Side-chain swaps in an antibody Fv designed against UPF0102 protein ENT14_01950

The starting design was an antibody Fv of 238 residues, modelled with both chains resting against UPF0102 protein ENT14_01950 from unclassified Spirochaetota. All complexes were predicted, and every effect on binding was computed from them rather than measured.

Target sequence: MNNHQYGNQGEALAKDFIEKQGFTVIEQNFRYGRYGEIDIIGIKDSLLVFFEVKTRHTSSYGNPSYAITYKKKNALRAVATYFLLQNPQYNSKNYTLRFDCITILGQTIEWIQDIVR

Starting design: VH: QVQLLESGGKLVKPGGSLRLSCAASGFTDDNTLDIWIRQAPGKGLEWISYIYDSGNETIYADSLMGRFTISRDNAKNSLYLQMNSLRTEDTAVYYCARVEIEDDDDFLDTDYKVHWGQGTLVTVSS VL: DIVMTQSPLSLPVTPGEPASISCRSSQSLAAIFGVSFLEWYLQKPGQSPQLLIYLDSNRQSGVPDRFSGSGSGTDFTLKISRVEAEDAGVYYCMQAFKQPYTFGGGTKVEIK

This is the structural model for those sequences.
């Protein structure tokens, strides 16, 4: 299984987890130019969350992967901005906006809320 | 070793049509964004359009809409720019570029690789 | 269309000295999360353009750390902390906020 197939399997697991938490997934793999993509976008009541999915081959305890670089945070903000410009129904007057991370190590899922501040 | 090579630039009369090609080689052919930019002689850069590897998303500069069409053939690993109703002000060197958009499962390093062609000259003149 | 205005048009620089290039947009390039959709390109003599900076402050891979971008809203600056001979060329800013995406007129950096 190559990295792309492994990542796709992890995104499917994350989607199932997110839906079990009561979210409706409204978009997957949303891209904007060179700035990258957001893996999953979901809504629950008036909460709109941009999810990043991180899959691991080994234990996360010895890995500094919980730190998201300034460069990556800036890219996530850019892609989310473009999504909101294309979808004005999801504006900040009506929705609380948040960025979260879903980490997957084997069958273990960790949900880390509010990763971009 | 990755390469982009533009071709198809030539002299064309006003009102004519021309298709530019950008042949890509050495790429993994996944999760990419292709771009066309032009530069008139002695002038600055002008953005034209881009297209994702899926071929289903394209964005054009408004002044070129309806006359220029970007497309991509993944089987041939090639990018195209179809130019119709050419005008003298379309005279320029046309550059293609490819951005490799890497999946970042570990969040530690998100670098985008950008590769440029050498450009192909289109001259629109009677 | 968003108009991008660069200054100076020409910038002669002694090697080892700092350089600063300004870019002003006709409307704000900032959005809800505080990101600015501003890019910097360099076109060296006889070469294709190359991306230096995206989203105002993100340095493209392989670009030396002597290059930095900063700014807000409508006013943006590219700085080169110590200019080297290979930095000669024409520098362009570009807005990626609203289509059609537009470039500034360019700033020619010349080594004295």
């Amino acid at each position: 299984m190559n990295n792309h197939q492994y990542g796709n399997q992890g995104e499917a697991l994350a989607k199932d987890f997110i839906e079990k938490q009561g979210f409706t997934v409204i978009e997957q793999n949303f891209r904007y130019g060179r700035y990258g993509e957001i893996d999953i976008i979901g809504i629950k009541d008036s909460l709109l969350v941009f999810f990043e999915v991180k899959t691991r081959h080994t234990s996360s305890y010895g890995n500094p992967s919980y730190a998201i670089t300034y460069k990556k945070k800036n890219a996530l903000r850019a892609v989310a901005t473009y999504f909101l410009l294309q979808n004005p129904q999801y504006n900040s007057k009506n929705y609380t906006l948040r960025f979260d991370c879903i980490t997957i190590l084997g069958q273990t899922i960790e949900w880390i809320q509010d990763i971009v501040r | 070793q990755v390469q982009l090579l533009e071709s198809g630039g030539k002299l064309v009369k006003p009102g004519g049509s021309l298709r530019l090609s950008c042949a890509a080689s050495g790429f993994t052919d996944d999760n990419t964004l292709d771009i066309w930019i032009r530069q008139a002689p002695g002038k600055g850069l002008e953005w034209i359009s881009y297209i994702y590897d899926s071929g289903n998303e394209t964005i054009y500069a408004d002044s070129l809409m309806g006359r220029f069409t970007i497309s991509r053939d993944n089987a041939k690993n090639s990018l195209y720019l179809q130019m119709n109703s050419l005008r003298t002000e379309d005279t320029a060197v046309y550059y293609c570029a490819r951005v490799e958009i890497e999946d970042d499962d570990d969040f530690l390093d998100t670098d985008y690789k950008v590769h440029w062609g050498q450009g192909t000259l289109v001259t629109v003149s009677s | 269309d968003i108009v991008m205005t660069q200054s100076p048009l020409s910038l002669p620089v002694t090697p080892g000295e700092p350089a600063s290039i300004s870019c002003r947009s006709s409307q704000s390039l900032a959005a809800i999360f505080g990101v600015s959709f501003l890019e910097w390109y360099l076109q060296k003599p006889g070469q294709s353009p190359q991306l230096l900076i995206y989203l105002d402050s993100n340095r493209q891979s392989g670009v030396p750390d002597r290059f930095s971008g900063s700014g807000s809203g409508t006013d943006f600056t590219l700085k080169i902390s110590r200019v080297e001979a290979e930095d000669a060329g024409v520098y362009y800013c570009m807005q990626a906020f609203k289509q059609p995406y537009t470039f500034g007129g360019g700033t020619k950096v010349e080594i004295k």

With each chain numbered sequentially, the target loop from R31 to Y35 lay between the two antibody chains. Heavy-chain D53 formed a salt bridge with target R31, and light-chain E39 formed another with target R34. Light-chain CDR-L1 and CDR-L2 followed the helical target surface from Y70 to L84, while heavy-chain F107 in CDR-H3 reached target E52, K54, I68, K72 and C101. Each candidate was compared with the parent sequence, meaning the best design up to that point.

Heavy-chain I59M left predicted binding essentially unchanged. Neither isoleucine nor methionine at this CDR-H2 position made lasting contact with the target, and the swap was not kept.

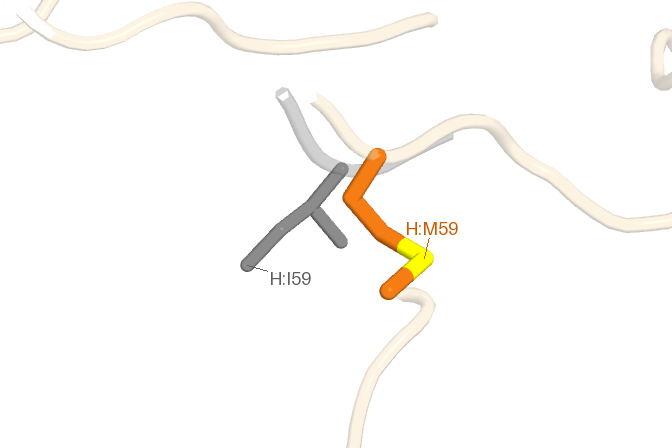
Heavy-chain I59M is shown with the old binder laid onto the new pose, the old side chain gray and the new one orange; target residues, blue in other close-ups, are too distant to appear. The close-ups each come from a single predicted structure, whose polar contacts are dashed; the text follows the consensus of the predictions, so the two can differ.

With light-chain Y54E, predicted affinity decreased. The framework tyrosine had rested against target Y35 and K71. Glutamate retained the Y35 contact and formed a salt bridge with target R34, but it lost K71, and light-chain A96 came away from target Y35. The new charge pair apparently did not make up for the broad surface of the ring, and tyrosine stayed.

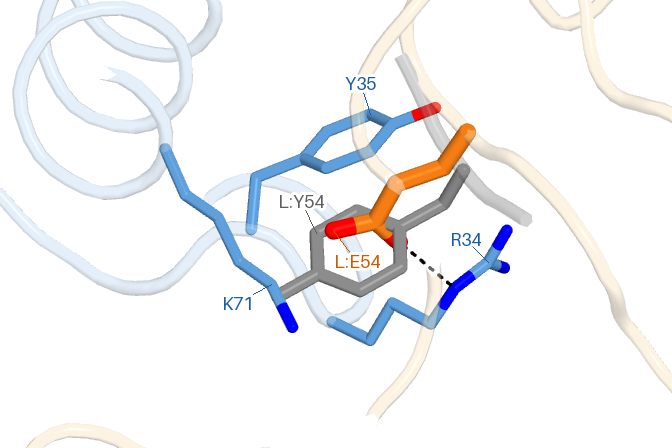
Light-chain Y54E is shown with target R34, Y35 and K71.

Light-chain F33Y made little difference to predicted binding. In CDR-L1, phenylalanine had occupied a largely nonpolar patch formed by target R77, A80, T81, L84, L97 and F99, of which the more polar tyrosine kept only R77 and F99. Elsewhere, heavy-chain L108 and D109 gained hydrogen bonds to target T69, while heavy-chain N31 lost its bond to target R31. Gains and losses may have balanced, and the parent sequence was retained.

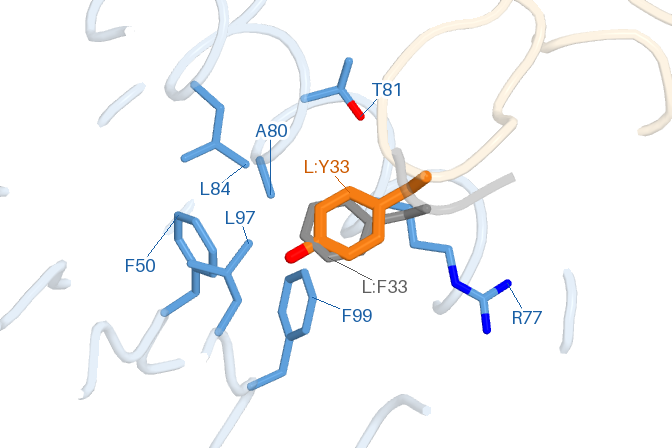
Light-chain F33Y is shown among target F50, R77, A80, T81, L84, L97 and F99.

Predicted affinity was about the same for heavy-chain D103G/D106F/F107H. In CDR-H3, glycine removed a negative charge near target E37, and position 106 exchanged glancing contacts with target K54, R56 and S65 for packing against target N3 and G7. Histidine, however, held none of the contacts of heavy-chain F107. These effects may have offset one another, and none of the swaps was adopted.

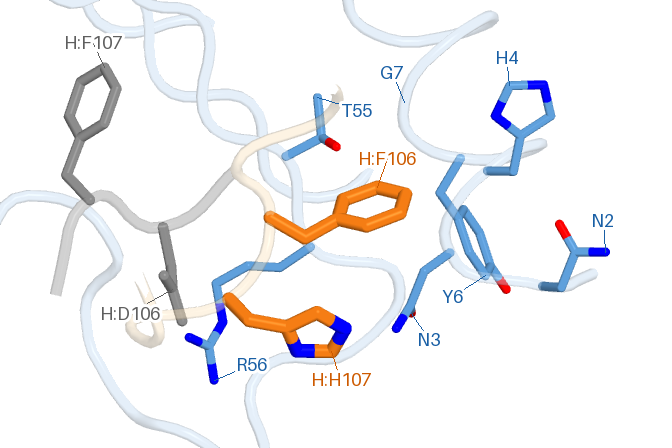
Heavy-chain D106F/F107H is shown near target N3, H4, G7 and R56, with the old binder laid onto the new pose.

Heavy-chain D103E also left predicted binding unchanged. Aspartate had sat near target E37, and the longer glutamate sat near target E52. One pairing of like charges thus replaced another, and the starting design remained the parent sequence.

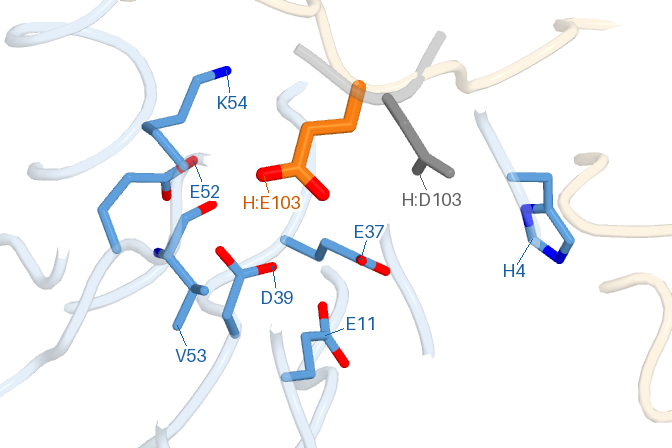
Heavy-chain D103E is shown with target E37, D39, E52 and K54.

Heavy-chain D30Y with light-chain L55R/A96G was predicted to weaken binding greatly. In the parent sequence, heavy-chain D30 hydrogen-bonded to target H4, light-chain L55 lay against target Y35, N74 and A78, and light-chain A96 engaged target Y32 and Y35. The candidate could not be placed reliably on the target and was dropped. A long, charged arginine may have fitted poorly in the leucine site, but its effect was not isolated.

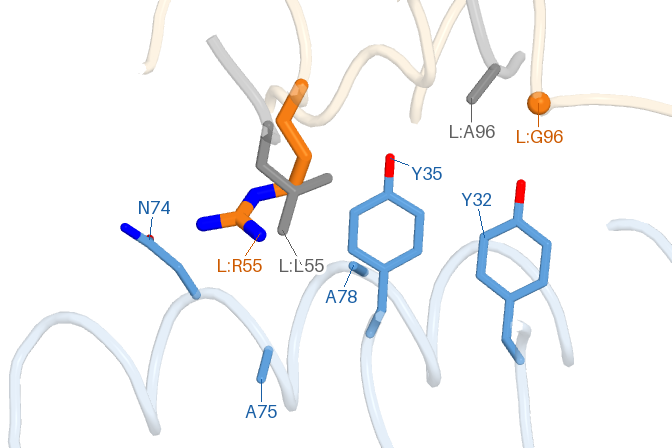
Light-chain L55R/A96G is shown with target Y32, Y35, N74, A75 and A78.

Heavy-chain D104W had no appreciable effect on predicted affinity. The CDR-H3 aspartate had no persistent partner, and tryptophan only grazed target H4, while heavy-chain T110 lost contact with target K72. The large ring seemed to find little surface to cover and was not carried forward.

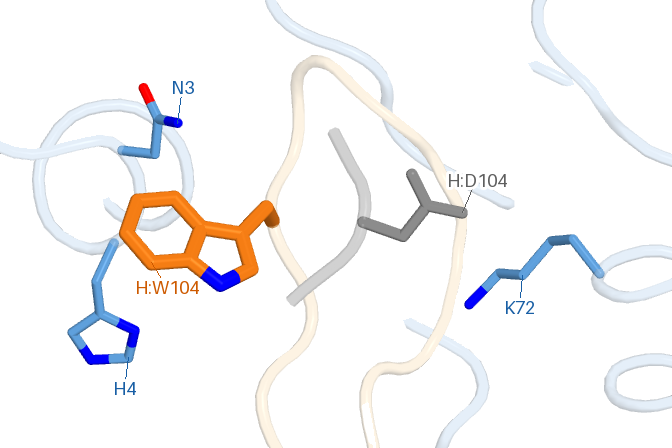
Heavy-chain D104W is shown with target N3, H4 and K72.

With light-chain I32T, predicted affinity increased. The CDR-L1 isoleucine had only brushed target T81, L84, S92 and L97, whereas threonine settled against L84. Neighbouring light-chain F33 now reached target F50, and light-chain Y101 packed against target Y32. The smaller side chain may have let the loop seat more closely, outweighing the lost salt bridge between heavy-chain D111 and target K71 and some lost packing at target K72 and T81. This candidate became the parent sequence.

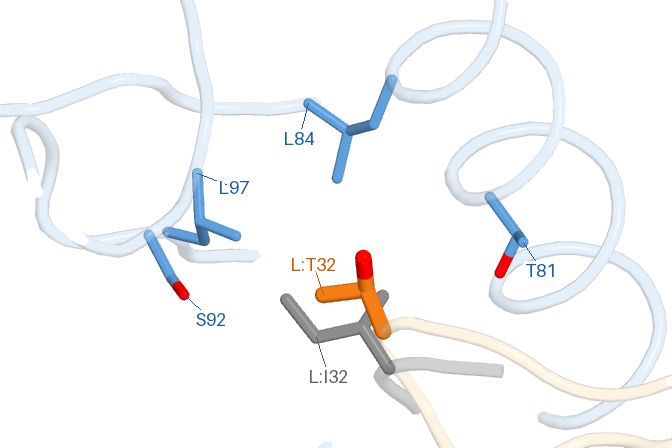
Light-chain I32T is shown with target T81, L84, S92 and L97.

For heavy-chain D53F/D106E with light-chain L55R, predicted binding was much weaker. The swaps removed the heavy-chain D53 charge that paired with target R31 and again replaced the light-chain leucine beside target Y35, N74 and A78. Heavy-chain D106 had no stable contact to lose. No dependable binding arrangement emerged, and the candidate was discarded. The recurrence of L55R made it a suspect, although the missing salt bridge could also have mattered.

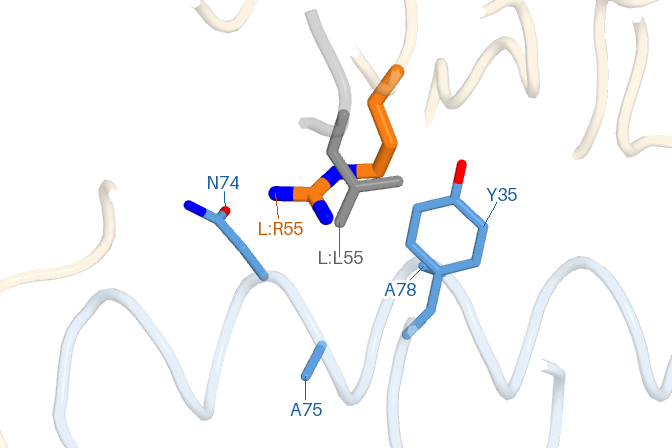
Light-chain L55R is shown with target Y35, N74, A75 and A78.

Heavy-chain L33Q/S54H with light-chain A31L was predicted to strengthen binding. Heavy-chain L33 in CDR-H1 had contacted only target G33 in the parent sequence. Glutamine lay against target G33 and R34 and hydrogen-bonded to R34 and the backbone of target Y32, while its own backbone bonded to that of G33. An amide can both donate and accept hydrogen bonds, which plausibly suited this loop. Target R31 exchanged its salt bridge with heavy-chain D53 for one with heavy-chain D29 and gained hydrogen bonds to heavy-chain N31 and Y52, while heavy-chain D30 left target H4.

In the same candidate, light-chain L31 packed against target T81 and L85, which the shorter alanine had scarcely reached. Heavy-chain position 54 had no lasting contact before or after. The individual contributions could not be separated, and all three swaps joined light-chain I32T in the parent sequence.

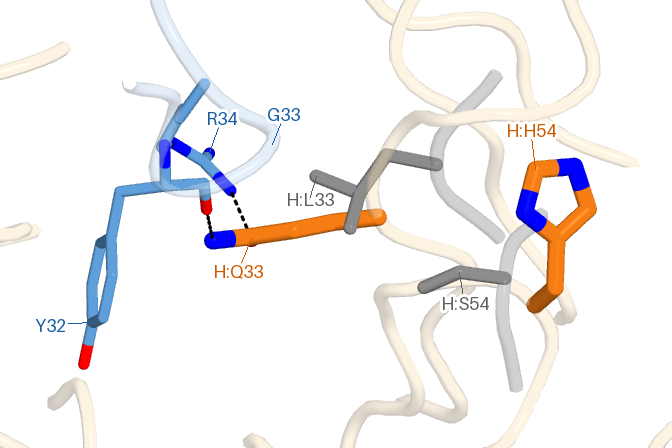
Heavy-chain L33Q/S54H is shown with target Y32, G33 and R34, with the old binder laid onto the new pose.

Light-chain F33R/A96Q/Q99Y sharply reduced predicted binding. Light-chain F33 had been nestled among target F50, R77, A80, L84, L97 and F99. In CDR-L3, A96 had contacted target R34 and Y82, and Q99 had skimmed target Y32. The new complex was too uncertain for contacts to be assigned, but arginine probably suited neither the nonpolar patch nor the positive charge of target R77, and glutamine may have crowded the alanine site. The swaps were rejected.

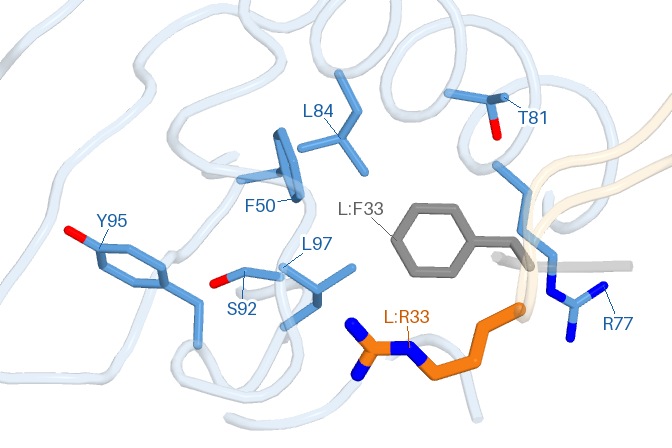
Light-chain F33R is shown with target F50, R77, T81, L84 and L97.

Predicted binding was weaker for heavy-chain Q33I/L108N with light-chain F33L. Isoleucine preserved packing against target G33 and R34 but lost the hydrogen bonds of glutamine, and nearby heavy-chain bonds to target R31 also disappeared. Heavy-chain L108 had rested on target A67 and I68 and bonded through its backbone to target T69, whereas asparagine made only faint contact. Light-chain L33 kept the nonpolar patch except for target F50. The larger contact losses pointed to the heavy chain, without proving it responsible, and the parent sequence stood.

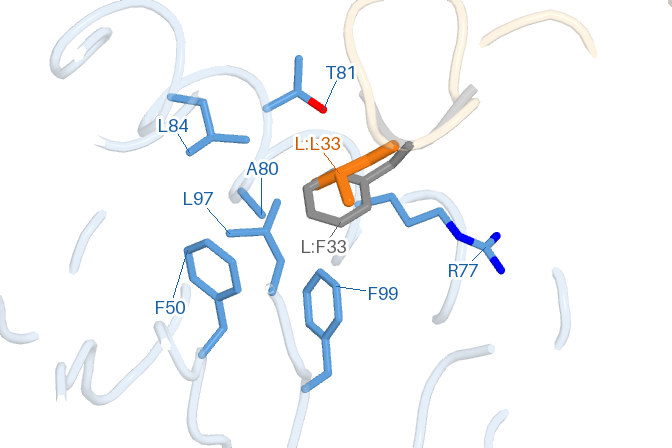
Light-chain F33L is shown among target F50, R77, A80, L84, L97 and F99.

Light-chain Q99N left predicted affinity about level and was not kept. The shorter amide gave up a marginal contact with target Y32. Light-chain S57 gained packing against target Y70, while light-chain F37 and A96 lost their contacts with target Y82, apparently with little net effect.

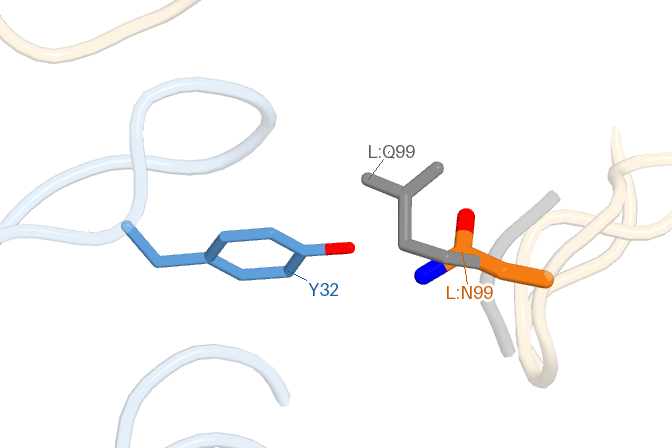
Light-chain Q99N is shown with target Y32.

With light-chain T32V, predicted binding was essentially unchanged. Threonine, which in this parent sequence hydrogen-bonded to target N91, gave way to a similarly shaped valine resting against target T81. Contacts elsewhere were both gained and lost. The hydroxyl therefore seemed dispensable, consistent with small size explaining the earlier advantage over isoleucine. Threonine was retained.

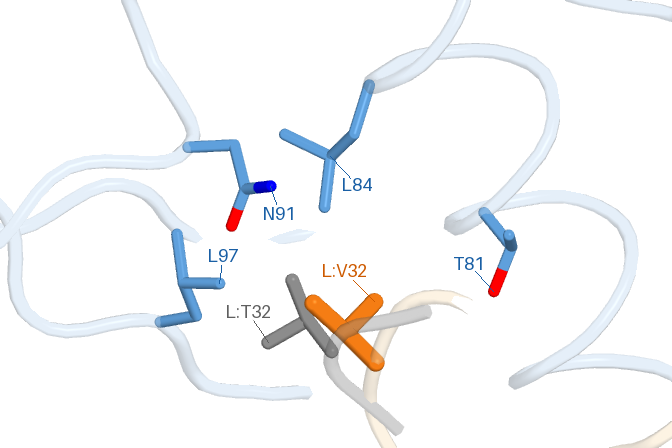
Light-chain T32V is shown with target T81, L84, N91 and L97.

Heavy-chain N31T with light-chain V35P/Y101I produced a large decrease in predicted affinity. Threonine lost the hold of asparagine on target R31, and isoleucine scarcely reached target R34, where tyrosine had packed. Heavy-chain D29 and Q33 also lost their contacts with target R31 and G33, respectively, although heavy-chain D53 and T32 picked up those partners. Proline kept the contacts of valine with target N74, R77 and A78, so disruption around the target loop seemed the likelier cause. The candidate was set aside.

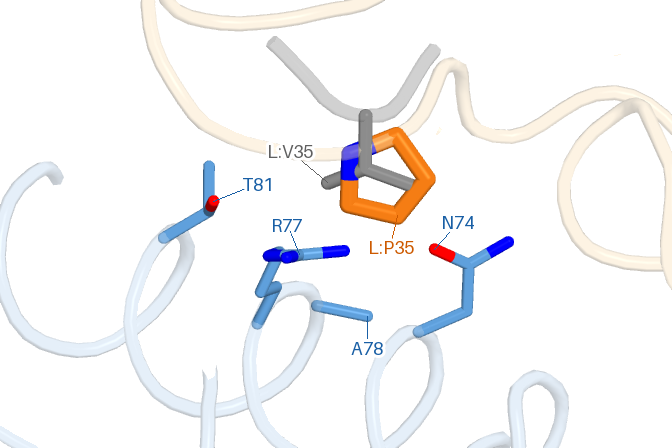
Light-chain V35P is shown with target N74, R77, A78 and T81.

Heavy-chain Y112A with light-chain A96L/F97Y was predicted to weaken binding substantially. Heavy-chain Y112 had covered target R34 and Y35 and hydrogen-bonded to R34, which alanine hardly touched. Light-chain position 96 traded its contacts with target R34 and Y82 for a backbone hydrogen bond to target Y32, and light-chain Y97 lost the contact of phenylalanine with target L85. Heavy-chain CDR-H1 also lost bonds to target R31 and G33. Removing a ring and adding bulk around target R34 may together have unsettled the loop, and the swaps were not adopted.

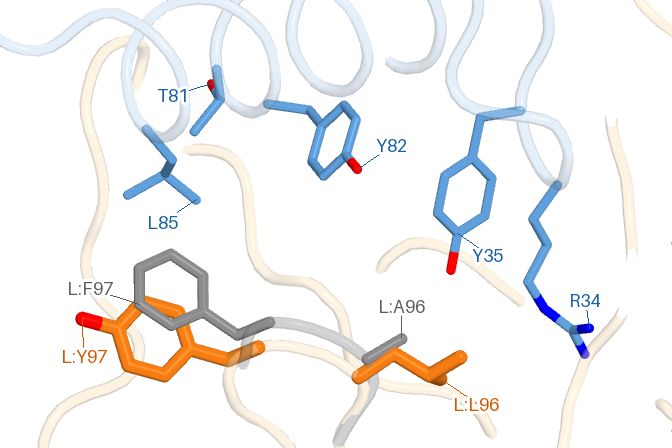
Light-chain A96L/F97Y is shown with target R34, Y35, T81, Y82 and L85.

The best design overall carried heavy-chain L33Q/S54H and light-chain A31L/I32T. Its predicted binding was much stronger than that of the starting design, and its interface was modelled with confidence.

Final design: VH: QVQLLESGGKLVKPGGSLRLSCAASGFTDDNTQDIWIRQAPGKGLEWISYIYDHGNETIYADSLMGRFTISRDNAKNSLYLQMNSLRTEDTAVYYCARVEIEDDDDFLDTDYKVHWGQGTLVTVSS VL: DIVMTQSPLSLPVTPGEPASISCRSSQSLALTFGVSFLEWYLQKPGQSPQLLIYLDSNRQSGVPDRFSGSGSGTDFTLKISRVEAEDAGVYYCMQAFKQPYTFGGGTKVEIK

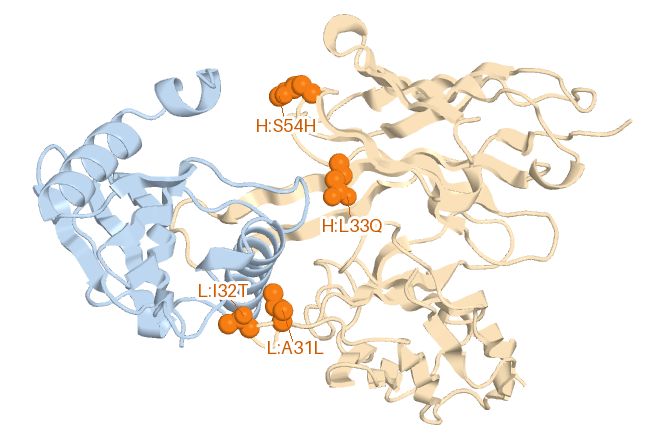
The whole final complex is shown with the target pale blue, the binder pale orange and the side chains that differ from the start as orange spheres.

Taken together, the predictions favored a binder that surrounded the target loop from R31 to Y35 with polar partners and aromatic rings. Acidic heavy-chain D29 and light-chain E39 paired with target R31 and R34, heavy-chain N31 and Q33 supplied hydrogen bonds, and heavy-chain Y52 and Y112 and light-chain Y54 and Y101 provided packing. Along the helical target surface and adjoining strands, the predictions favored nonpolar side chains at light-chain L31, F33, L55 and F97, with a compact threonine or valine at light-chain position 32. Tyrosine was tolerated at light-chain position 33. Heavy-chain F107 and L108 covered the region around target I68, although one combination lost F107 at no net predicted cost.

The clearest single swap to avoid was glutamate for light-chain Y54. The predictions also disfavored combinations that placed arginine at light-chain position 33 or 55, replaced light-chain A96, or stripped hydrogen bonds and rings from around the target loop, though those swaps were never examined alone. Single swaps at heavy-chain positions 59, 103 and 104 and light-chain position 99 offered no predicted gain.